User: I want to understand what improves a nanobody against a methylated-DNA-protein-cysteine methyltransferase from the archaeon Methanocella, a member of a family that repairs alkylated DNA.
Target sequence: MVLELEGDVIKKLSFQSEKPNIRRTSSEVVKDLEEYFDTGKIDMSKYRTDLSGLTEFEKRVLKATSDIPPGKTMAYSEVAKAAGNPGAARAVGNVLAKNPFPVIIPCHRVVAKNSIGGFTGDINVKIALLKLEGAIKQ
Starting nanobody: QVQLQESGGGLVQAGGSLRLSCAASGNTLSILLTGWYRQAPGKEREFVAGILGTPTLYADSVKGRFTISRDNAKNTVYLQMNSLKPEDTAVYYCAADDVLRRLNYWGQGTQVTVSS

Structure prediction before any mutation:
Amino acid sequence: MVLELEGDVIKKLSFQSEKPNIRRTSSEVVKDLEEYFDTGKIDMSKYRTDLSGLTEFEKRVLKATSDIPPGKTMAYSEVAKAAGNPGAARAVGNVLAKNPFPVIIPCHRVVAKNSIGGFTGDINVKIALLKLEGAIKQ
Amino acid sequence: QVQLQESGGGLVQAGGSLRLSCAASGNTLSILLTGWYRQAPGKEREFVAGILGTPTLYADSVKGRFTISRDNAKNTVYLQMNSLKPEDTAVYYCAADDVLRRLNYWGQGTQVTVSS
Repeated sequence: MVLELEGDVIKKLSFQSEKPNIRRTSSEVVKDLEEYFDTGKIDMSKYRTDLSGLTEFEKRVLKATSDIPPGKTMAYSEVAKAAGNPGAARAVGNVLAKNPFPVIIPCHRVVAKNSIGGFTGDINVKIALLKLEGAIKQ
Repeated sequence: QVQLQESGGGLVQAGGSLRLSCAASGNTLSILLTGWYRQAPGKEREFVAGILGTPTLYADSVKGRFTISRDNAKNTVYLQMNSLKPEDTAVYYCAADDVLRRLNYWGQGTQVTVSS
């Protein structure tokens, strides 16, 4: 796995497809991702991400989402309130569906009041991540 | 790029067992949600079981009968299917979900047929 960095900012996630040459990308981020998938306890939101091209509302939603620690969840309405736009829970869902850095920005931790909520792609990914973090029971 | 190869399908009597294997090449399975879906004739593809790190997930219809496991050294995921029923008859597809890139990979499928 190879991360594209500019300074301390994660620009892109990619997999190494060529050869096993040692890369000069940040091995700390890669090591933490591997430990996160092993334990569910690493707070990957400590890393900065490139959100250029997003609106101010979209950035506020992703920032509020990044503040949710592993093992905890927030409702869509609470994220909307934290982003400065109470009542915008549907708009929060739309922003999270387009999250460019899943796991690092933990959109899987945003849930509906009475259900796990939605997830772009396979809902079983969301369930697995929440189980890994201990936010929901096996 | 991940390539998935299923094996272990076949014909079995009701109450019998089969073990499906899904060998991956290209990427390690430890960072992918890997599992099985199945599709019976005339039905939509449905989730069967999955594994990501330590947690496992099962559809309600297979809980207690099917067990998913992973061998990281062989980069292979297994589905042990016990107490098989005719309604388990389907094409079983291995799938891997790259959570970080939102990319899905699918195998070609393997037929499981459970006769009464």
How does the starting design sit? I'm numbering residues sequentially along each chain.

Advisor: All three binder loops touch the target. In the first, Ile31 packs against target Phe15 and Phe37, and Leu33 against target Asn124 and Val125. In the second, Leu52 meets target Phe37, Ala128 and Leu129, Pro55 meets Lys131 and Leu132, and Leu57 covers Asn124, Ile127 and Ala128. In the third, Val99 touches target Val103 and Val125, while Leu100 reaches Met1, Leu13, Leu33, Phe37 and Val103. Arg101 lies on target Phe15. Arg102 hydrogen-bonds to Thr120 and to the backbone of Ala97 and Asn99. Binder Asp97 sits near target Asp122, a pairing of like charges. All of this, structures and effects alike, comes from a prediction model, not from measurement, and real binding may differ.

User: The first step joins two changes in the third loop, V99Y and R102W. What happens?

Advisor: The predicted effect is strongly negative, and the starting design remains the current lead. Val99 had packed on target Val103 and Val125, and Arg102 had supplied the hydrogen bonds. With both replaced, the model finds no reliable placement. Tryptophan cannot replace arginine's charge or its full set of hydrogen bonds, which may contribute, but the two changes can't be separated.

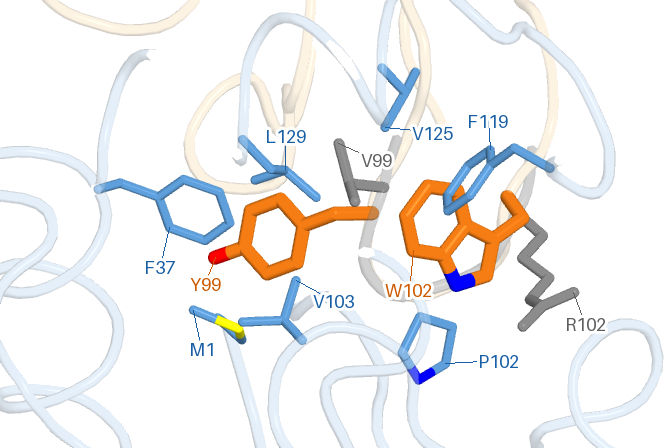
V99Y and R102W laid onto the earlier design's pose, with the old side chains gray, the new ones orange and target residues including Val103, Val125 and Pro102 blue. These views use one predicted model apiece and draw its polar contacts as dashes; the discussion ignores those that don't recur across predictions.

User: What about gentler replacements at the same positions, V99A and R102K?

Advisor: This pair is also predicted to bind far more weakly, so the lead stays put. Again no dependable pose emerges, and the old contacts with target Val103, Val125, Thr120 and the backbone of Ala97 and Asn99 can't be assumed to survive. Lysine keeps the positive charge but offers fewer hydrogen-bonding groups than arginine, a possible reason; alanine's share is unknown.

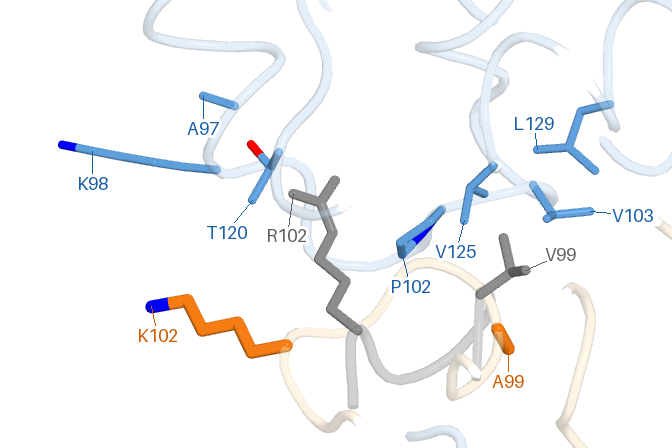
V99A and R102K laid onto the earlier design's pose, near target Ala97, Pro102, Val103, Thr120 and Val125.

User: Next come I31Y in the first loop and L52R in the second, together.

Advisor: The modelled interface deteriorates badly, and the starting design still leads. Ile31 had packed on target Phe15 and Phe37, and Leu52 on Phe37, Ala128 and Leu129. The variant has no trustworthy pose. Putting a charged arginine where leucine met mostly nonpolar side chains is a plausible cause, though tyrosine came along with it.

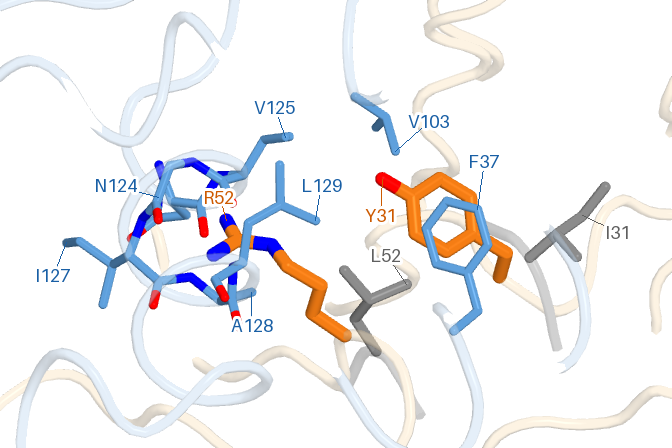
I31Y and L52R laid onto the earlier design's pose, near target Phe37, Ala128 and Leu129.

User: Now a single change, P55R, in the second loop. Does it help?

Advisor: No, predicted binding is clearly weaker, and the current lead is unchanged. Arg55 still touches target Lys131 and Leu132, just as Pro55 did, but it probably suffers from bringing one positive charge up to another on Lys131. Elsewhere, Arg102 loses its hydrogen bond to the backbone of target Ala97.

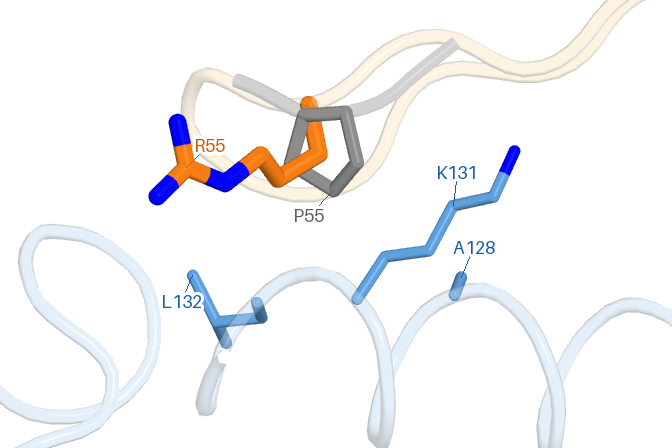
P55R beside target Ala128, Lys131 and Leu132.

User: And V99L alone, which only enlarges a nonpolar side chain?

Advisor: It is computed to be unfavorable, by a clear margin, so Val99 stays. Leu99 keeps target Val125 but trades Val103 for Phe37, and neighboring Leu100 loses its contact with target Leu33. The larger side chain may be crowding its neighbor.

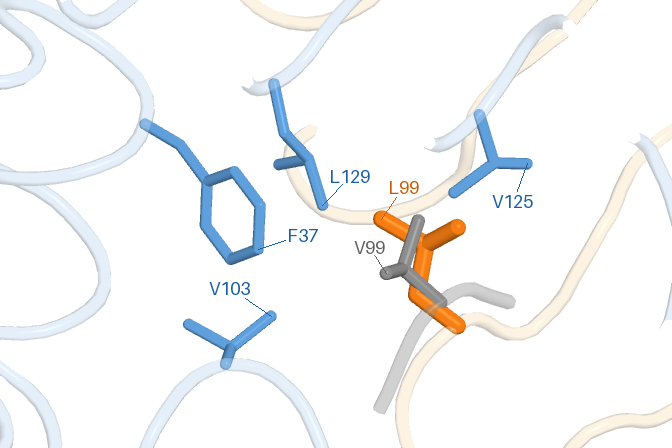
V99L beside target Phe37, Val103, Val125 and Leu129.

User: What if Leu100 is cut back, with L100A?

Advisor: Predicted binding becomes far weaker, and the lead holds. Leu100 had filled a pocket-like cluster of target Met1, Leu13, Leu33, Phe37 and Val103. Alanine is much smaller and leaves most of that nonpolar surface without a partner, which likely explains why the model no longer gives a confident placement.

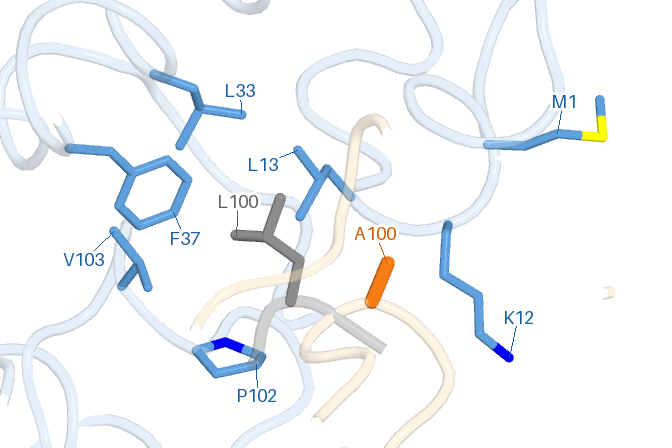
L100A beside target Met1, Leu13, Leu33, Phe37 and Val103.

User: Next door, the step is R101H.

Advisor: Predicted binding is about the same, so the change is not carried forward. The contacts look richer: where Arg101 packed only on target Phe15, His101 also reaches Met1, Leu13 and Ser14 and hydrogen-bonds to the backbone of Ser14 and Phe15. The contacts don't explain why this brings no predicted gain.

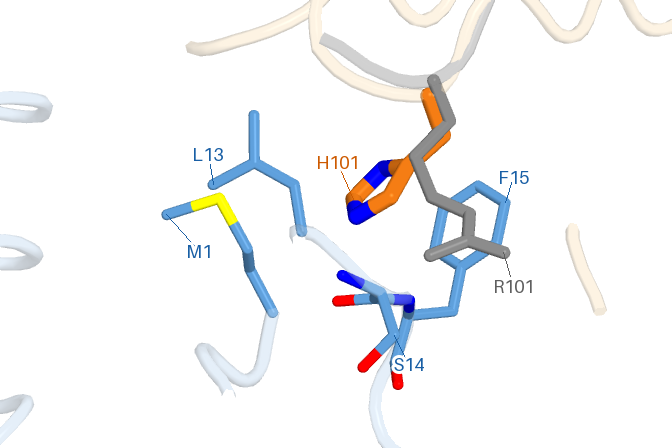
R101H beside target Met1, Leu13, Ser14 and Phe15.

User: Then S30T and D97E are made together.

Advisor: The predicted effect is essentially neutral, and the current lead stays. Thr30, like Ser30, only grazes target Phe37. Glu97 still packs on target Val125 and now also on Asp122, but it keeps the same negative charge facing that aspartate, so little may really have changed.

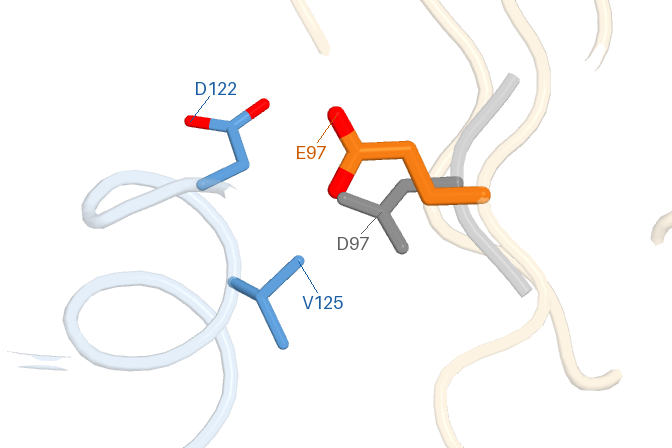
D97E beside target Asp122 and Val125.

User: What do P55F and V99I do as a pair?

Advisor: They are predicted to bind more weakly, by a clear amount, and neither is kept. Phe55 holds target Lys131 and adds Ala128 and Gln138 but gives up Leu132. Ile99 swaps Val103 for Phe37 and Leu129. Meanwhile binder Leu33 loses Asn124, and Leu52 loses Ala128 and Leu129. Bulkier side chains may be disturbing their neighbors, though which one matters more is unclear.

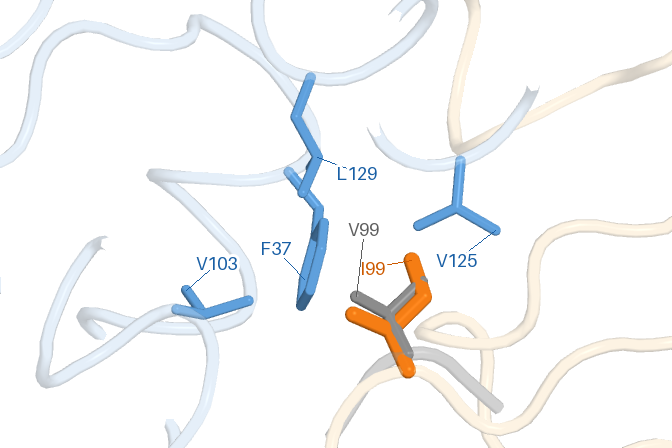
V99I beside target Phe37, Val103, Val125 and Leu129.

User: The second loop gets L52W with P55M next.

Advisor: The modelled interface deteriorates severely, leaving the lead as it was. Leu52 had rested on target Phe37, Ala128 and Leu129, and Pro55 on Lys131 and Leu132; now no placement can be trusted. Tryptophan may simply be too large for leucine's space, but methionine at 55 can't be cleared.

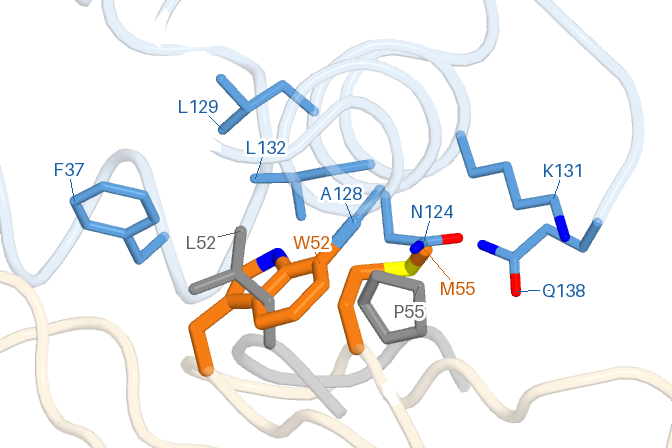
L52W and P55M beside target Phe37, Ala128, Leu129, Lys131 and Leu132.

User: And L52W with a different partner, V99I?

Advisor: This too is computed to be highly unfavorable, and nothing is carried forward. The pose is again unreliable, so the earlier contacts of Leu52 and Val99 can't be compared with new ones. Trp52 is common to both failures, which strengthens the suspicion about its size without proving it.

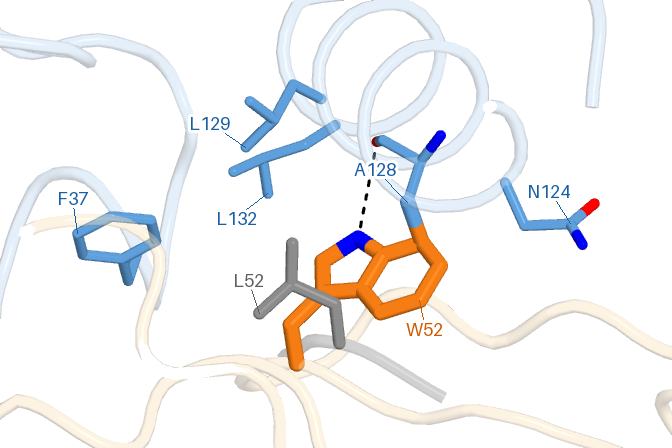
L52W beside target Phe37, Asn124, Ala128, Leu129 and Leu132.

User: G53D is a single change right beside it. What does it do?

Advisor: Predicted binding drops sharply, and Gly53 remains in the lead. Glycine made only marginal contact with target Phe37, so there was little to lose directly. Aspartate adds both bulk and charge at a tight spot, a possible reason, but with no confident pose the contacts don't settle it.

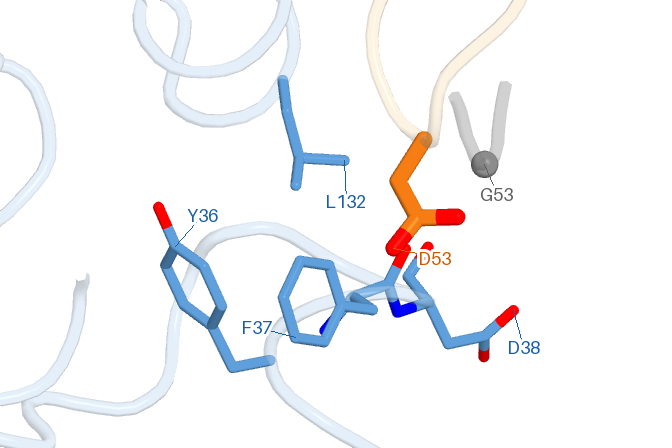
G53D laid onto the earlier design's pose, near target Tyr36, Phe37, Asp38 and Leu132.

User: Now D97E is tried by itself.

Advisor: Predicted binding hardly moves, as when it came with S30T, and the lead is unchanged. Glu97 packs on target Asp122 as well as Val125, and binder Val99 picks up Phe37. The like charges still face each other, which may offset those small additions.

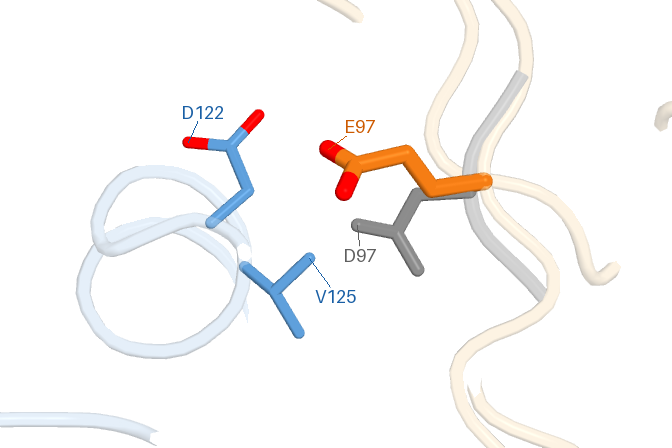
D97E, on its own, beside target Asp122 and Val125.

User: Back in the first loop, I31T replaces a greasy side chain with a smaller, more polar one.

Advisor: It is predicted to bind more tightly, a plain improvement, and becomes the current lead. Thr31 keeps the packing on target Phe37 but lets go of Phe15. Fewer contacts with a better outcome is not something the contacts explain; perhaps the isoleucine fitted poorly there.

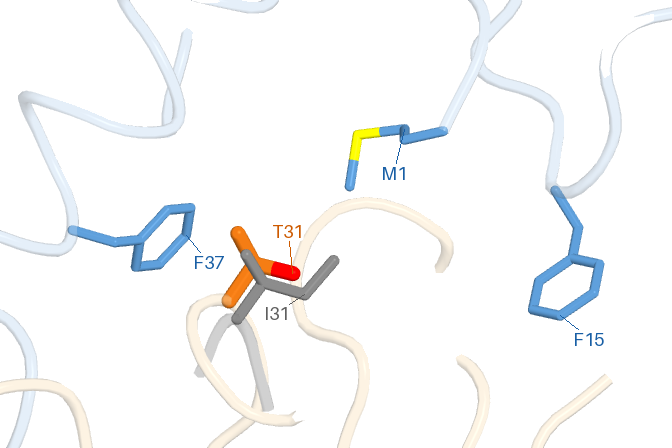
I31T beside target Met1, Phe15 and Phe37.

User: On top of Thr31, the next step makes P55V and V99A.

Advisor: The predicted effect is positive, again plainly, so the lead now carries Thr31, Val55 and Ala99. Val55 keeps target Lys131 and Leu132 and adds Ala128, a sensible match of nonpolar side chains. Ala99 only skims Pro102, Val103, Val125 and Leu129, while binder Leu33 gains Ala128. One loss is the backbone hydrogen bond from Thr56 to target Lys131. The credit can't be divided between the two changes.

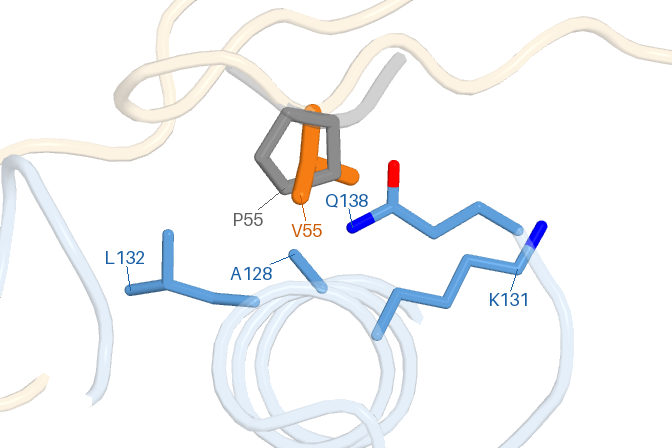
P55V beside target Ala128, Lys131, Leu132 and Gln138.

User: Next, two methionines go in, T31M and L52M.

Advisor: The modelled interface improves clearly, and both join the current lead. Thr31 touched target Met1 and Phe37 in that lead; Met31 adds Leu33 and Glu34. Met52 keeps Phe37, Ala128 and Leu129 and adds Leu132. Long, flexible nonpolar side chains probably suit this surface. Arg101 also gains Met1, while Arg102 loses a hydrogen bond to the backbone of Leu96. Which methionine helps more is unknown.

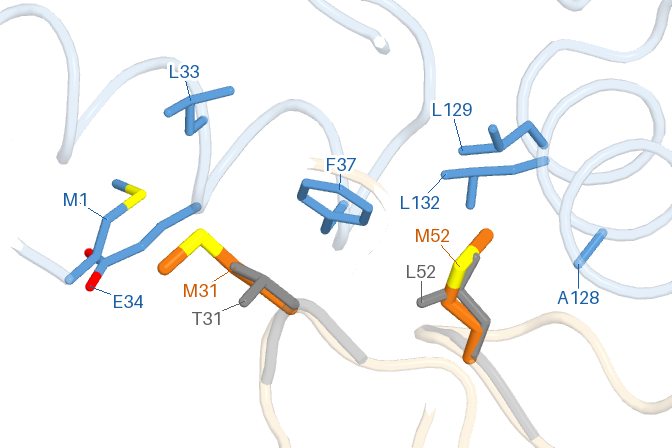
T31M and L52M beside target Met1, Leu33, Glu34, Phe37, Ala128, Leu129 and Leu132.

User: Then L33W and A99K are combined.

Advisor: Predicted binding is far weaker, so the lead keeps Leu33 and Ala99. Trp33 touches the same target residues as Leu33 did, Asn124, Val125 and Ala128, but the whole pose shifts. Lys99 lightly meets Ser14, Phe15 and Pro102, Met52 loses Leu132, and Asp97 moves away from Asp122 and Val125. Added bulk or charge could drive the shift; the pair doesn't say which.

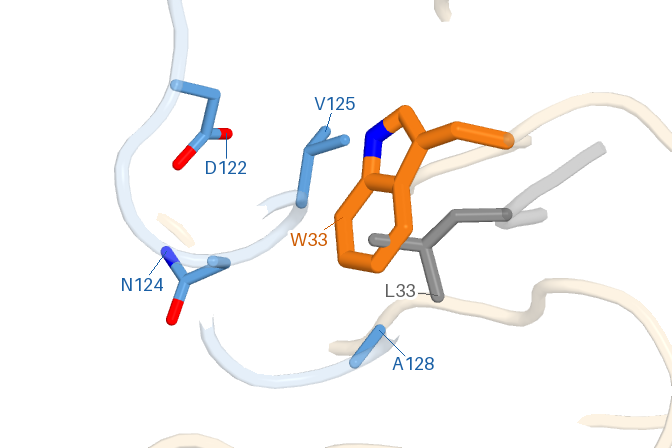
L33W beside target Asp122, Asn124, Val125 and Ala128.

User: What about D97R, which reverses the charge facing target Asp122?

Advisor: Predicted binding is roughly unchanged, so Asp97 stays in the lead. Arg97 does form a salt bridge with target Asp122 and still packs on Val125, replacing a like-charge pairing with an attractive one. Against that, binder Leu103 loses target Phe15, which may cancel some of the benefit.

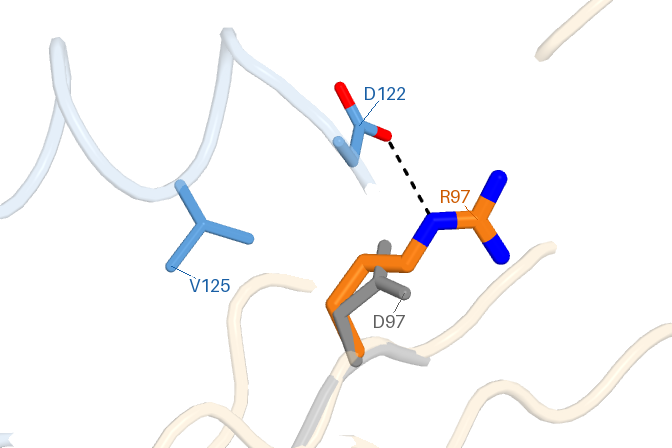
D97R beside target Asp122 and Val125.

User: So which design ends up best, and what should I take from it?

Advisor: The best is the lead with I31M, L52M, P55V and V99A, predicted to bind far more tightly than the starting design.
Final nanobody: QVQLQESGGGLVQAGGSLRLSCAASGNTLSMLLTGWYRQAPGKEREFVAGIMGTVTLYADSVKGRFTISRDNAKNTVYLQMNSLKPEDTAVYYCAADDALRRLNYWGQGTQVTVSS

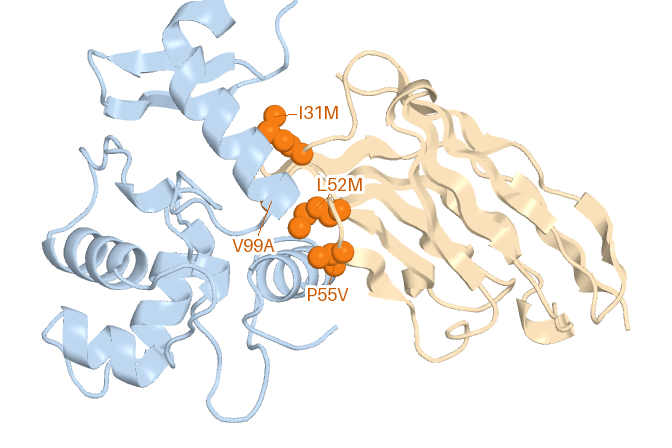
The whole final complex, target pale blue and nanobody pale orange, with the side chains that differ from the start shown as orange spheres.

User: What does this target want from a binder?

Advisor: The predictions favor a nonpolar core fitted closely around target Phe37, with arginine at one edge. At position 100, leucine fills the cluster around target Leu13, Leu33, Phe37 and Val103, and alanine is too little. Position 52 favors leucine or methionine against Phe37, Ala128 and Leu129. Tryptophan failed there with two different partners, and arginine failed alongside I31Y.

Position 31 accepts threonine and, together with Met52, methionine; both were predicted to be better than what they replaced. At 55, valine looks suitable beside Ala128, Lys131 and Leu132, though it arrived with Ala99. Arginine there was unfavorable alone, probably because Lys131 is also positive.

Position 99 seems to want a modest side chain: leucine hurt alone, and isoleucine, tyrosine and lysine appeared only in losing pairs. Alanine lost beside Lys102 but gained beside Val55, so its value depends on context. Arg102 is best kept for its hydrogen bonds to the backbone of Ala97 and Asn99, although both replacements were tested only with changes at 99. Keep Gly53, and be wary of tryptophan at 33, where it failed with Lys99.

Positions 97 and 101 look forgiving. Even a new salt bridge to Asp122, or extra hydrogen bonds near Phe15, brought no predicted gain, so a longer contact list isn't a reliable guide to a better design.